Q: The target is an anti-anti-sigma factor, with this sequence: MPTPLLVTRGERPDGTPLLAVAGEIDMSNSDKLSEALVGTLGPLVLDLTAVDYLDSAGLNVLFAHVDRLELIATPLLEPVLTISGLARLTTVHSAQPDSTQPESVRADPVQD

The starting design is a 67-residue minibinder: SAELRKLLRDYKKMKKSYEDIKEYYNNKIKESGGKNKEEYKKMLKEAEEEFKKFDKKYKDALKALSN

This is the structural model for those sequences.
Amino acid sequence: MPTPLLVTRGERPDGTPLLAVAGEIDMSNSDKLSEALVGTLGPLVLDLTAVDYLDSAGLNVLFAHVDRLELIATPLLEPVLTISGLARLTTVHSAQPDSTQPESVRADPVQD
Amino acid sequence: SAELRKLLRDYKKMKKSYEDIKEYYNNKIKESGGKNKEEYKKMLKEAEEEFKKFDKKYKDALKALSN
């Protein structure tokens, strides 16, 4: 059975295409990630904030597209991107590792 | 403590990731010749240097939590 991997298409506020990836990236699902990357042309932001594992198959996929990718990662994955050398070849943005408490709640902290 | 357990899990994951990175570069070195082989060797050496930095950080943190 392949490791579950969710890939969702979106955009950054400036209109740059974005792919959000959730789960663990390994040999069993790296083709799914590769297909999603090939299906998007030009500059692309890959949001890895919900990814907590990346093996050599995942590295192969990322390196194959590195010249057009920017990455978003949490501190958990950032060391992997630094050690692998991906962070030297493209931009890695640090995201707050927050499934944030609802910030909108503080706009209406009133009774009932 | 929960902080110690989390740090140990993170350290274990980092070590496993480093083994995967070494595997990636070792395979690239085997597949390559000439200038490309030397470039992959250089990148592997850089990865080893980066890992030593993170390894030291984690080991220092583990000692601090264990005292």
């Amino acid at each position: 059975m392949p490791t579950p991997l969710l890939v969702t298409r979106g955009e950054r506020p400036d209109g740059t295409p974005l792919l959000a990836v959730a789960g663990e990236i390994d040999m069993s699902n790296s083709d799914k990630l590769s297909e999603a990357l090939v299906g998007t042309l030009g500059p692309l932001v890959l949001d890895l904030t919900a990814v907590d594992y990346l093996d050599s198959a995942g590295l192969n996929v990322l390196f194959a597209h590195v010249d057009r990718l920017e990455l978003i990662a949490t501190p958990l994955l950032e060391p992997v991107l630094t050690i692998s050398g991906l962070a030297r070849l493209t931009t890695v943005h640090s995201a707050q590792p927050d499934s944030t408490q609802p910030e909108s709640v503080r706009a209406d902290p009133v009774q009932d | 403590s929960a902080e110690l357990r989390k740090l140990l899990r993170d350290y274990k994951k980092m070590k496993k990731s480093y083994e995967d990175i070494k595997e990636y570069y070792n395979n690239k070195i085997k597949e390559s010749g000439g200038k490309n082989k030397e470039e992959y060797k250089k990148m592997l050496k850089e990865a080893e240097e980066e890992f030593k930095k993170f390894d030291k950080k984690y080991k220092d943190a583990l000692k601090a939590l264990s005292n």

How does it sit on the target?

A: The structures and binding changes described here are all computed predictions, with no laboratory measurement behind them. Two binder helices gather around the target's Ile83, which touches Met14, Tyr18 and Ile21 from the first and Ala47, Glu50, Phe51 and Phe54 from the second. Salt bridges join binder Lys13 to target Asp52 and binder Glu46 to target Arg88.

Q: Taking that as the parent sequence, what does Asp20Tyr do?

A: It is expected to hurt badly. Asp20, in the first helix, hydrogen-bonds to target Tyr53 and lies against Asp55. With tyrosine, the binder cannot be placed reliably, perhaps because the ring lacks room.

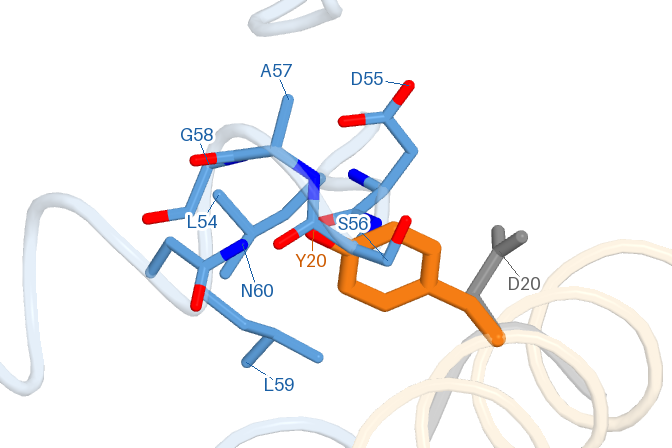
Asp20Tyr is laid onto the parent's pose near target Asp55, Ser56 and Leu59, with the old side chain gray, the new one orange and target residues blue. Only one of the repeated predictions is pictured each time, with dashes for its possible hydrogen bonds; the text follows the consensus of the predictions, so the two can differ.

Q: What about Glu50Tyr, in the second helix?

A: That is predicted to be strongly deleterious. Glu50 rests against target Thr82 and Ile83, whereas this candidate has no dependable pose. A rigid ring may fit poorly where a flexible chain lies.

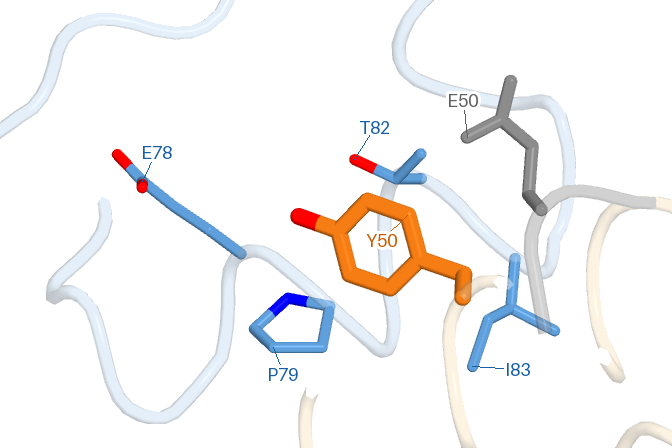
Glu50Tyr is shown with target Pro79, Thr82 and Ile83.

Q: And Ile21Thr, in the first helix?

A: It is expected to hurt. Ile21 nestles among target Leu59, Ile83 and Ser84. Threonine leaves the docking uncertain, and being smaller and more polar, it probably covers this largely hydrophobic patch less well.

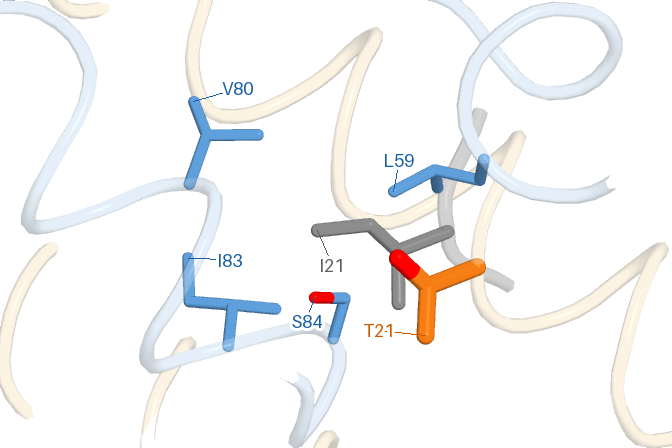
Ile21Thr appears beside target Leu59, Val80, Ile83 and Ser84.

Q: How does Phe54Thr fare?

A: This substitution is predicted to be beneficial and joins the parent sequence. From the second helix, phenylalanine touches target Pro79, Thr82 and Ile83, and threonine keeps Pro79 and Ile83. Losing a contact does not explain the gain, though a smaller residue might let the helix settle more comfortably.

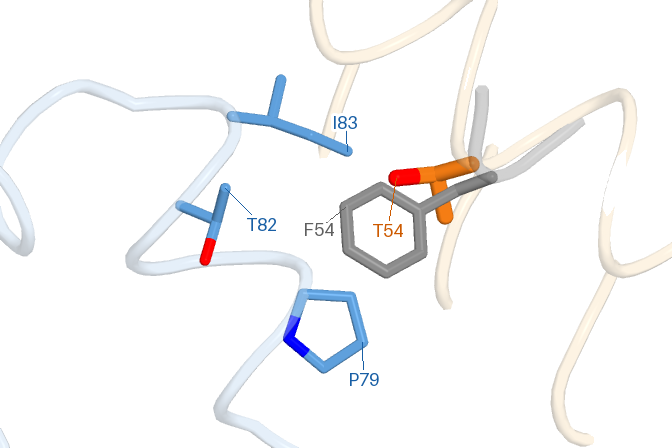
Phe54Thr is shown with target Pro79, Thr82 and Ile83.

Q: What happens with Tyr24Leu?

A: The prediction is that it hurts. Tyr24, in the first helix, spreads across target Ser56, Leu59, Asn60 and Phe63. Leucine reaches only Ser56, suggesting that hydrophobicity alone is not enough here.

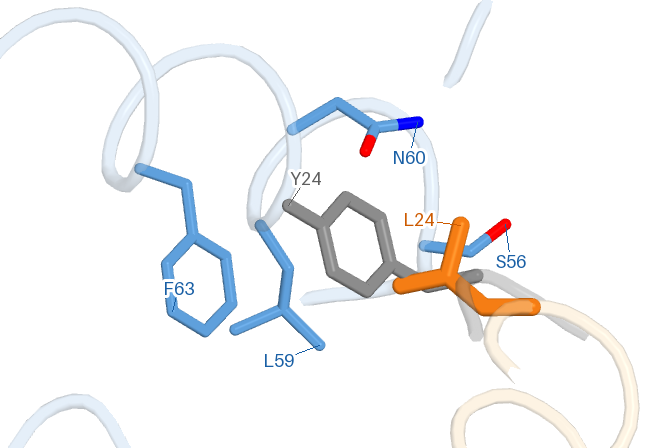
Tyr24Leu is drawn with target Ser56, Leu59, Asn60 and Phe63.

Q: And Tyr24Arg at the same position?

A: It is expected to hurt severely. Tyrosine's broad contact gives way to an unresolved placement. Arginine has length, but its charge probably suits the target's Leu59 and Phe63 poorly.

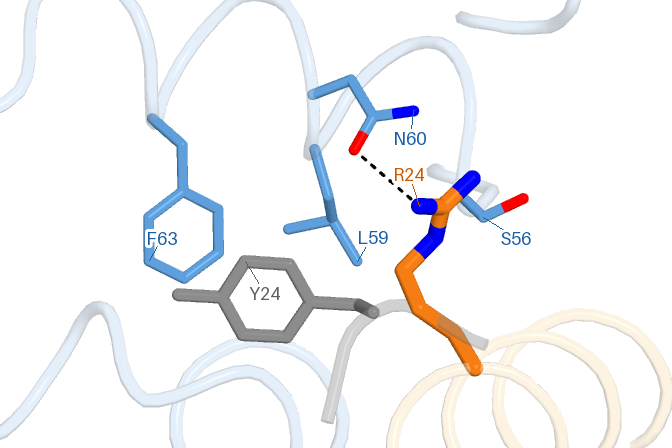
Tyr24Arg is drawn with target Ser56, Leu59, Asn60 and Phe63.

Q: What does Ala47Tyr do?

A: A strongly deleterious effect is predicted. Ala47, in the second helix, sits directly against target Ile83, and no trustworthy arrangement emerges with tyrosine. A space that suits a methyl group may be too tight for a ring.

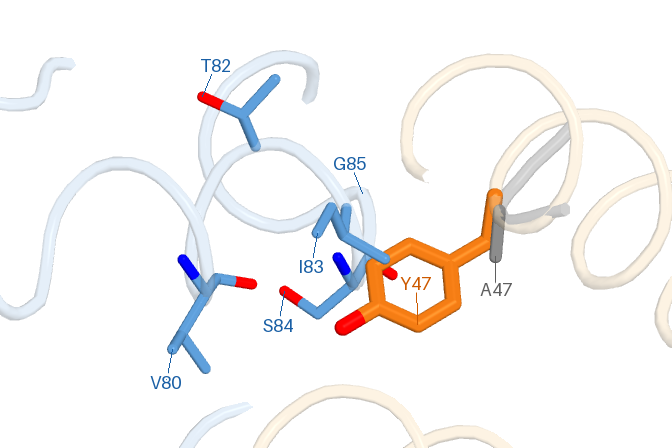
Ala47Tyr is laid onto the parent's pose near target Thr82, Ile83 and Ser84.

Q: How about Lys13Glu?

A: That is expected to hurt greatly. Lys13, in the first helix, pairs with target Asp52, and with glutamate the binder's position becomes unclear. The likely cause is that an attraction turns into repulsion between two acids.

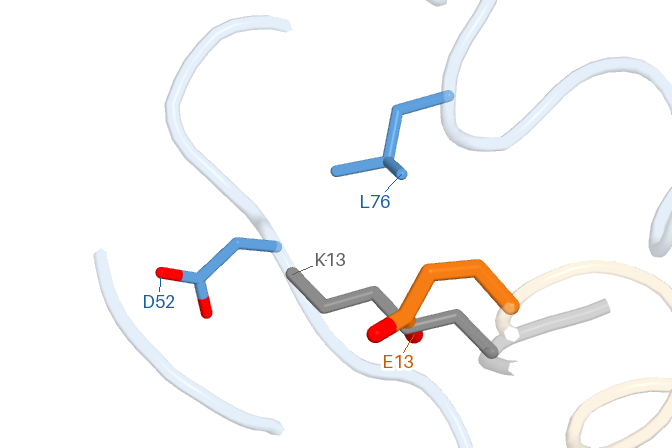
Lys13Glu appears with target Asp52 and Leu76.

Q: What comes of Ser17Met?

A: It is expected to help, and it is carried forward. Serine, in the first helix, touches only target Val80, while methionine also reaches Tyr53, Leu54, Leu76 and Leu77. Its long, flexible, nonpolar chain seems to fill a hydrophobic hollow, outweighing the loss of binder Met14's contact with target Ile83.

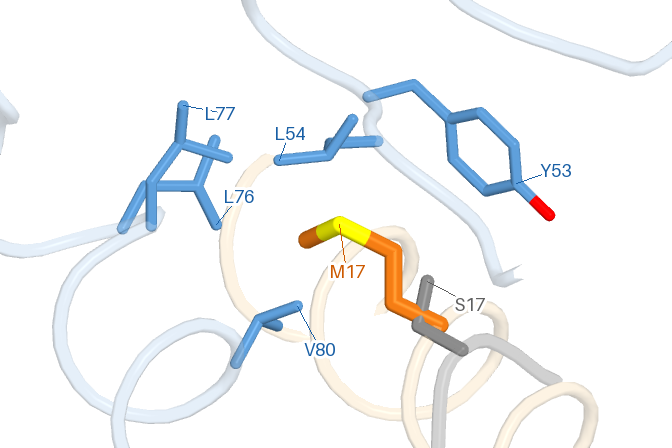
Ser17Met is shown among target Tyr53, Leu54, Leu76, Leu77 and Val80.

Q: And Gly33Asp, in the binder's loop?

A: It is predicted to be beneficial, so it enters the parent sequence. Neither residue keeps in contact with the target. Elsewhere, binder Lys16 gains a backbone hydrogen bond with target Tyr53, and binder Glu23 meets target Ser56. An indirect effect through the loop's shape is possible, but the contacts do not establish it.

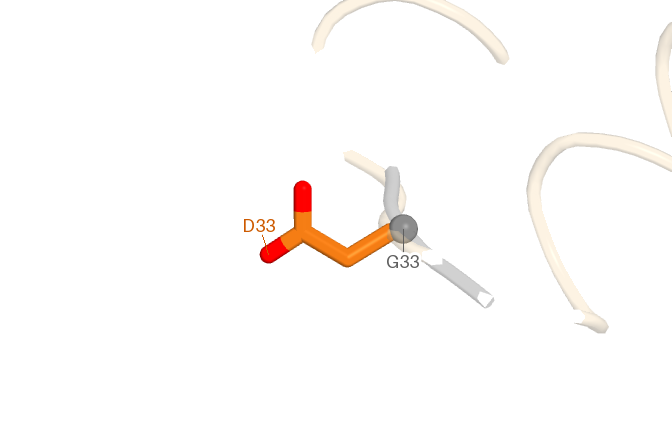
Gly33Asp is shown with the old binder laid onto the new pose and no target residue near enough to draw.

Q: What about Tyr24Phe?

A: This candidate is predicted to be highly deleterious. In the current parent sequence, Tyr24 covers target Leu59, Asn60 and Phe63, but phenylalanine meets only Ser56. The new contacts of binder Lys16 and Glu23 disappear, as does that of Thr54 with target Ile83. The hydroxyl may help position the ring, although no hydrogen-bond partner is evident.

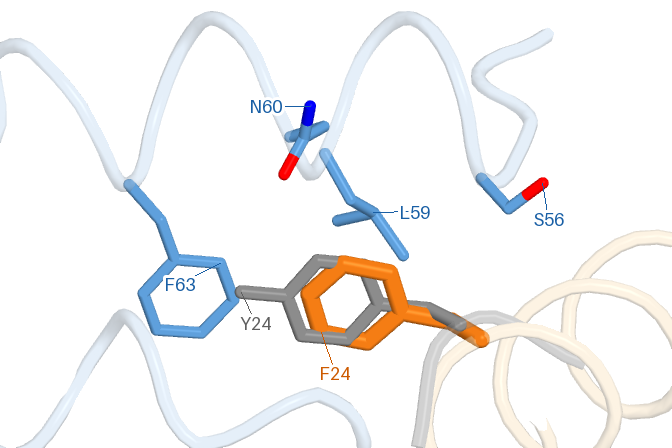
Tyr24Phe is drawn with target Ser56, Leu59, Asn60 and Phe63.

Q: How does Ile21Tyr compare with the parent sequence?

A: It is expected to hurt a great deal. Tyrosine retains isoleucine's contacts with target Leu59, Val80, Ile83 and Ser84, adds Asp55 and hydrogen-bonds to the Leu54 backbone. Its neighbours rearrange: binder Lys13 leaves target Leu76 and gains a salt bridge to Glu24, while binder Asp20 bonds to the target's Ser56 backbone. Binder Lys16 and Asp20 both lose hydrogen bonds with target Tyr53. The added contacts may come at the price of a distorted fit.

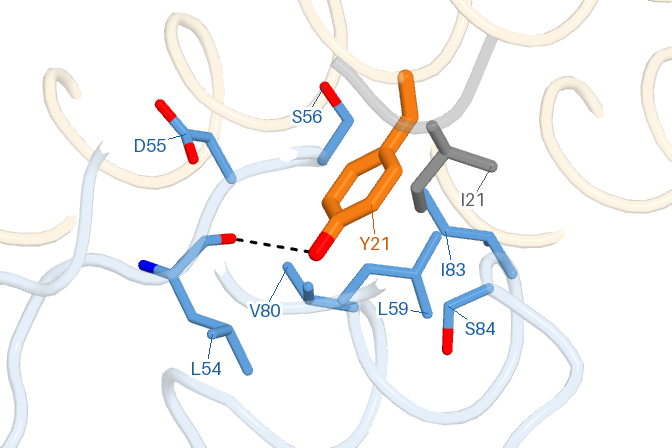
Ile21Tyr appears among target Leu54, Asp55, Leu59, Val80, Ile83 and Ser84.

Q: What does Asp20Gly do?

A: It is expected to help, and the parent sequence takes it on. Aspartate hydrogen-bonds to target Tyr53 but sits close to the similarly charged Asp55. Glycine only grazes target Ser56 and Leu59, and binder Lys16 loses its backbone hydrogen bond too. Relief from repulsion and crowding plausibly outweighs those bonds, which would also fit tyrosine's poor showing here.

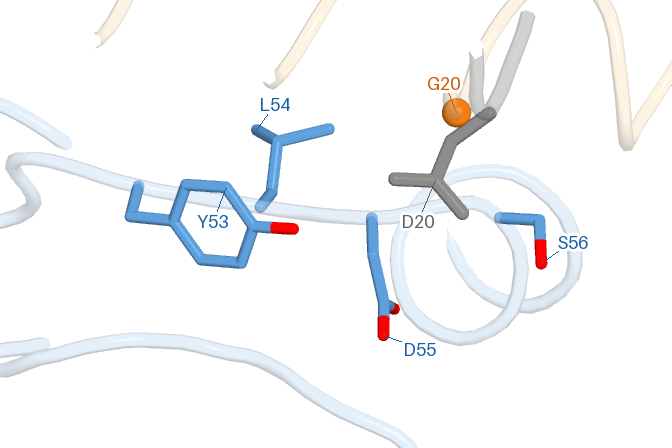
Asp20Gly is shown with target Tyr53, Asp55 and Ser56.

Q: And Asp10Phe, in the first helix?

A: It is predicted to be very deleterious. Both residues touch target Leu76, but the binder shifts. Its Met14 gains target Pro79, and its Tyr18 and Ile21 gain Val80. Meanwhile its Ala47 and Phe51 lose target Ile83, and its Glu50 loses Thr82. The ring appears to favor the first helix at the second's expense.

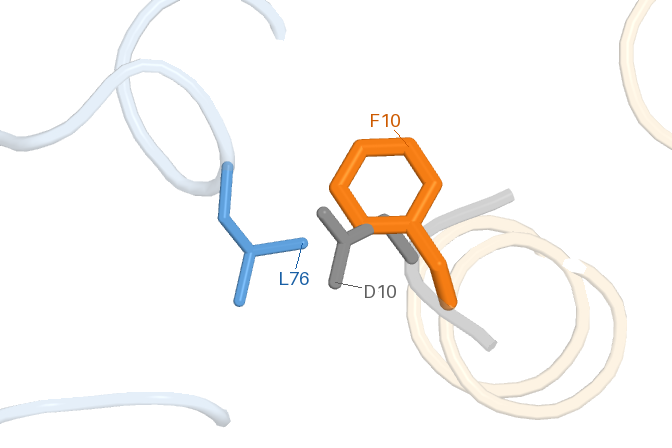
Asp10Phe is drawn beside target Leu76.

Q: What happens with Met14Asn?

A: The substitution is expected to hurt sharply. Met14, in the first helix, only brushes target Leu76, Val80 and Ile83, yet asparagine leaves no convincing docked position. Such light contacts hardly explain this, though asparagine may weaken the helix or sit poorly beside nonpolar groups.

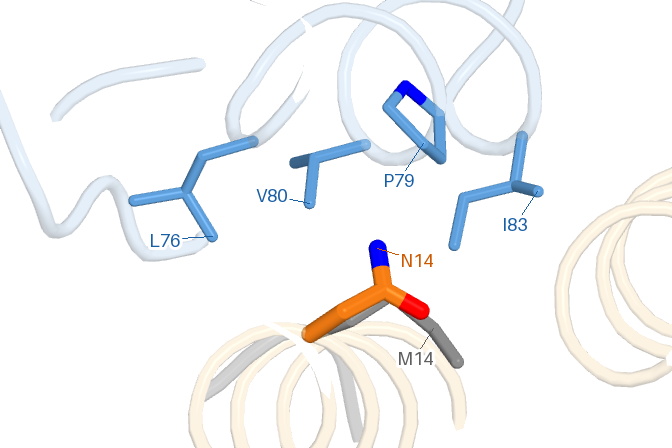
Met14Asn appears with target Leu76, Pro79, Val80 and Ile83.

Q: How about Leu4Asn?

A: It is predicted to be neutral and is not kept. Near the start of the first helix, neither residue has a lasting contact with the target.

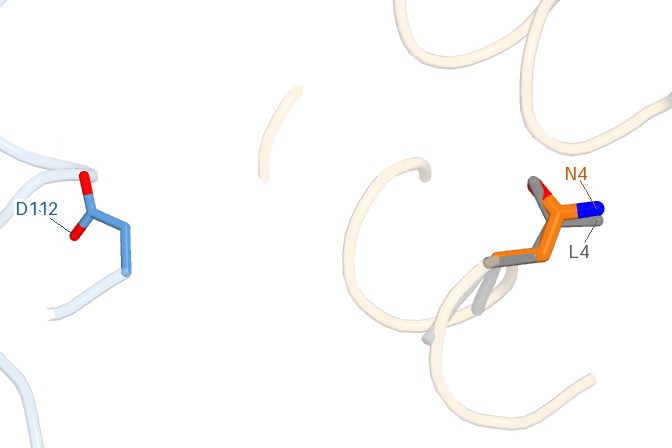
Leu4Asn is shown with target Asp112.

Q: And Arg5Asn, next to it?

A: Little change is expected, and the parent sequence stays as it is. Neither arginine nor asparagine engages the target consistently.

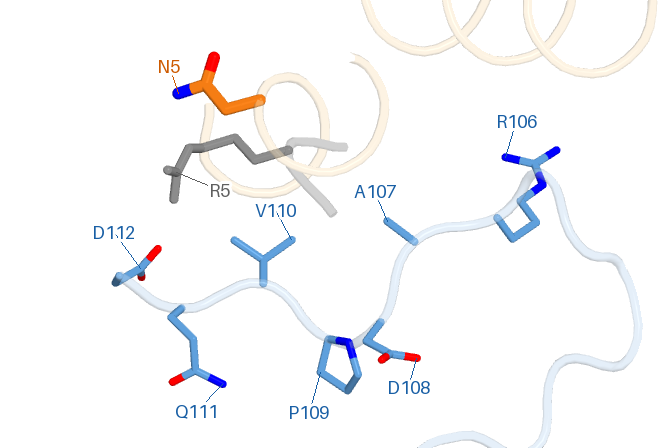
Arg5Asn is shown with target residues Arg106 through Asp112.

Q: Which design comes out best overall?

A: The one combining Ser17Met, Asp20Gly, Gly33Asp and Phe54Thr: SAELRKLLRDYKKMKKMYEGIKEYYNNKIKESDGKNKEEYKKMLKEAEEEFKKTDKKYKDALKALSN

It is predicted to bind far better than the starting design, and its interface is modelled with confidence.

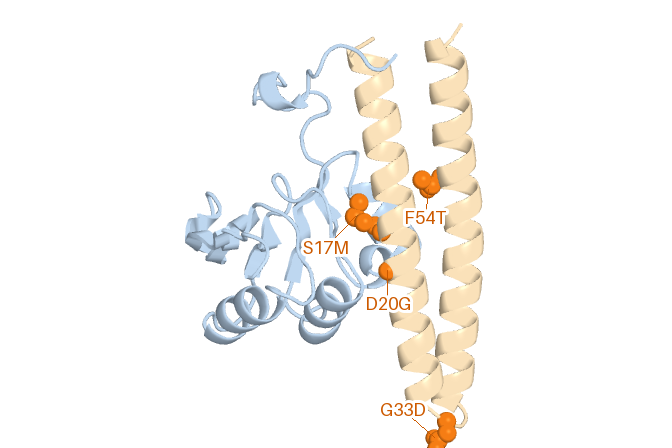
The whole final complex has the target in pale blue, the binder in pale orange and side chains that differ from the start as orange spheres.

Q: What does this target want from a binder?

A: The predictions favor closely fitted nonpolar contact. On the binder's first helix, that means a flexible Met17 reaching toward target Leu54, Leu76 and Leu77, Ile21 against Leu59 and Ile83, and specifically tyrosine at 24, across Leu59, Asn60 and Phe63. Methionine is preferred to asparagine at 14. Binder Tyr18, Glu50 and Phe51 surround target Ile83, together with the small Ala47 and Thr54.

Around that core, the favored design keeps binder Lys13 opposite target Asp52, Glu46 opposite Arg88, and Tyr25 hydrogen-bonded to the target's Ser84 backbone. Glycine suits binder position 20, and aspartate at loop position 33 seems to help indirectly. The predictions argue against new aromatic rings at binder positions 10, 20, 21, 47 and 50, a small polar residue at 21, and negative charge facing the target's Asp52 or Asp55.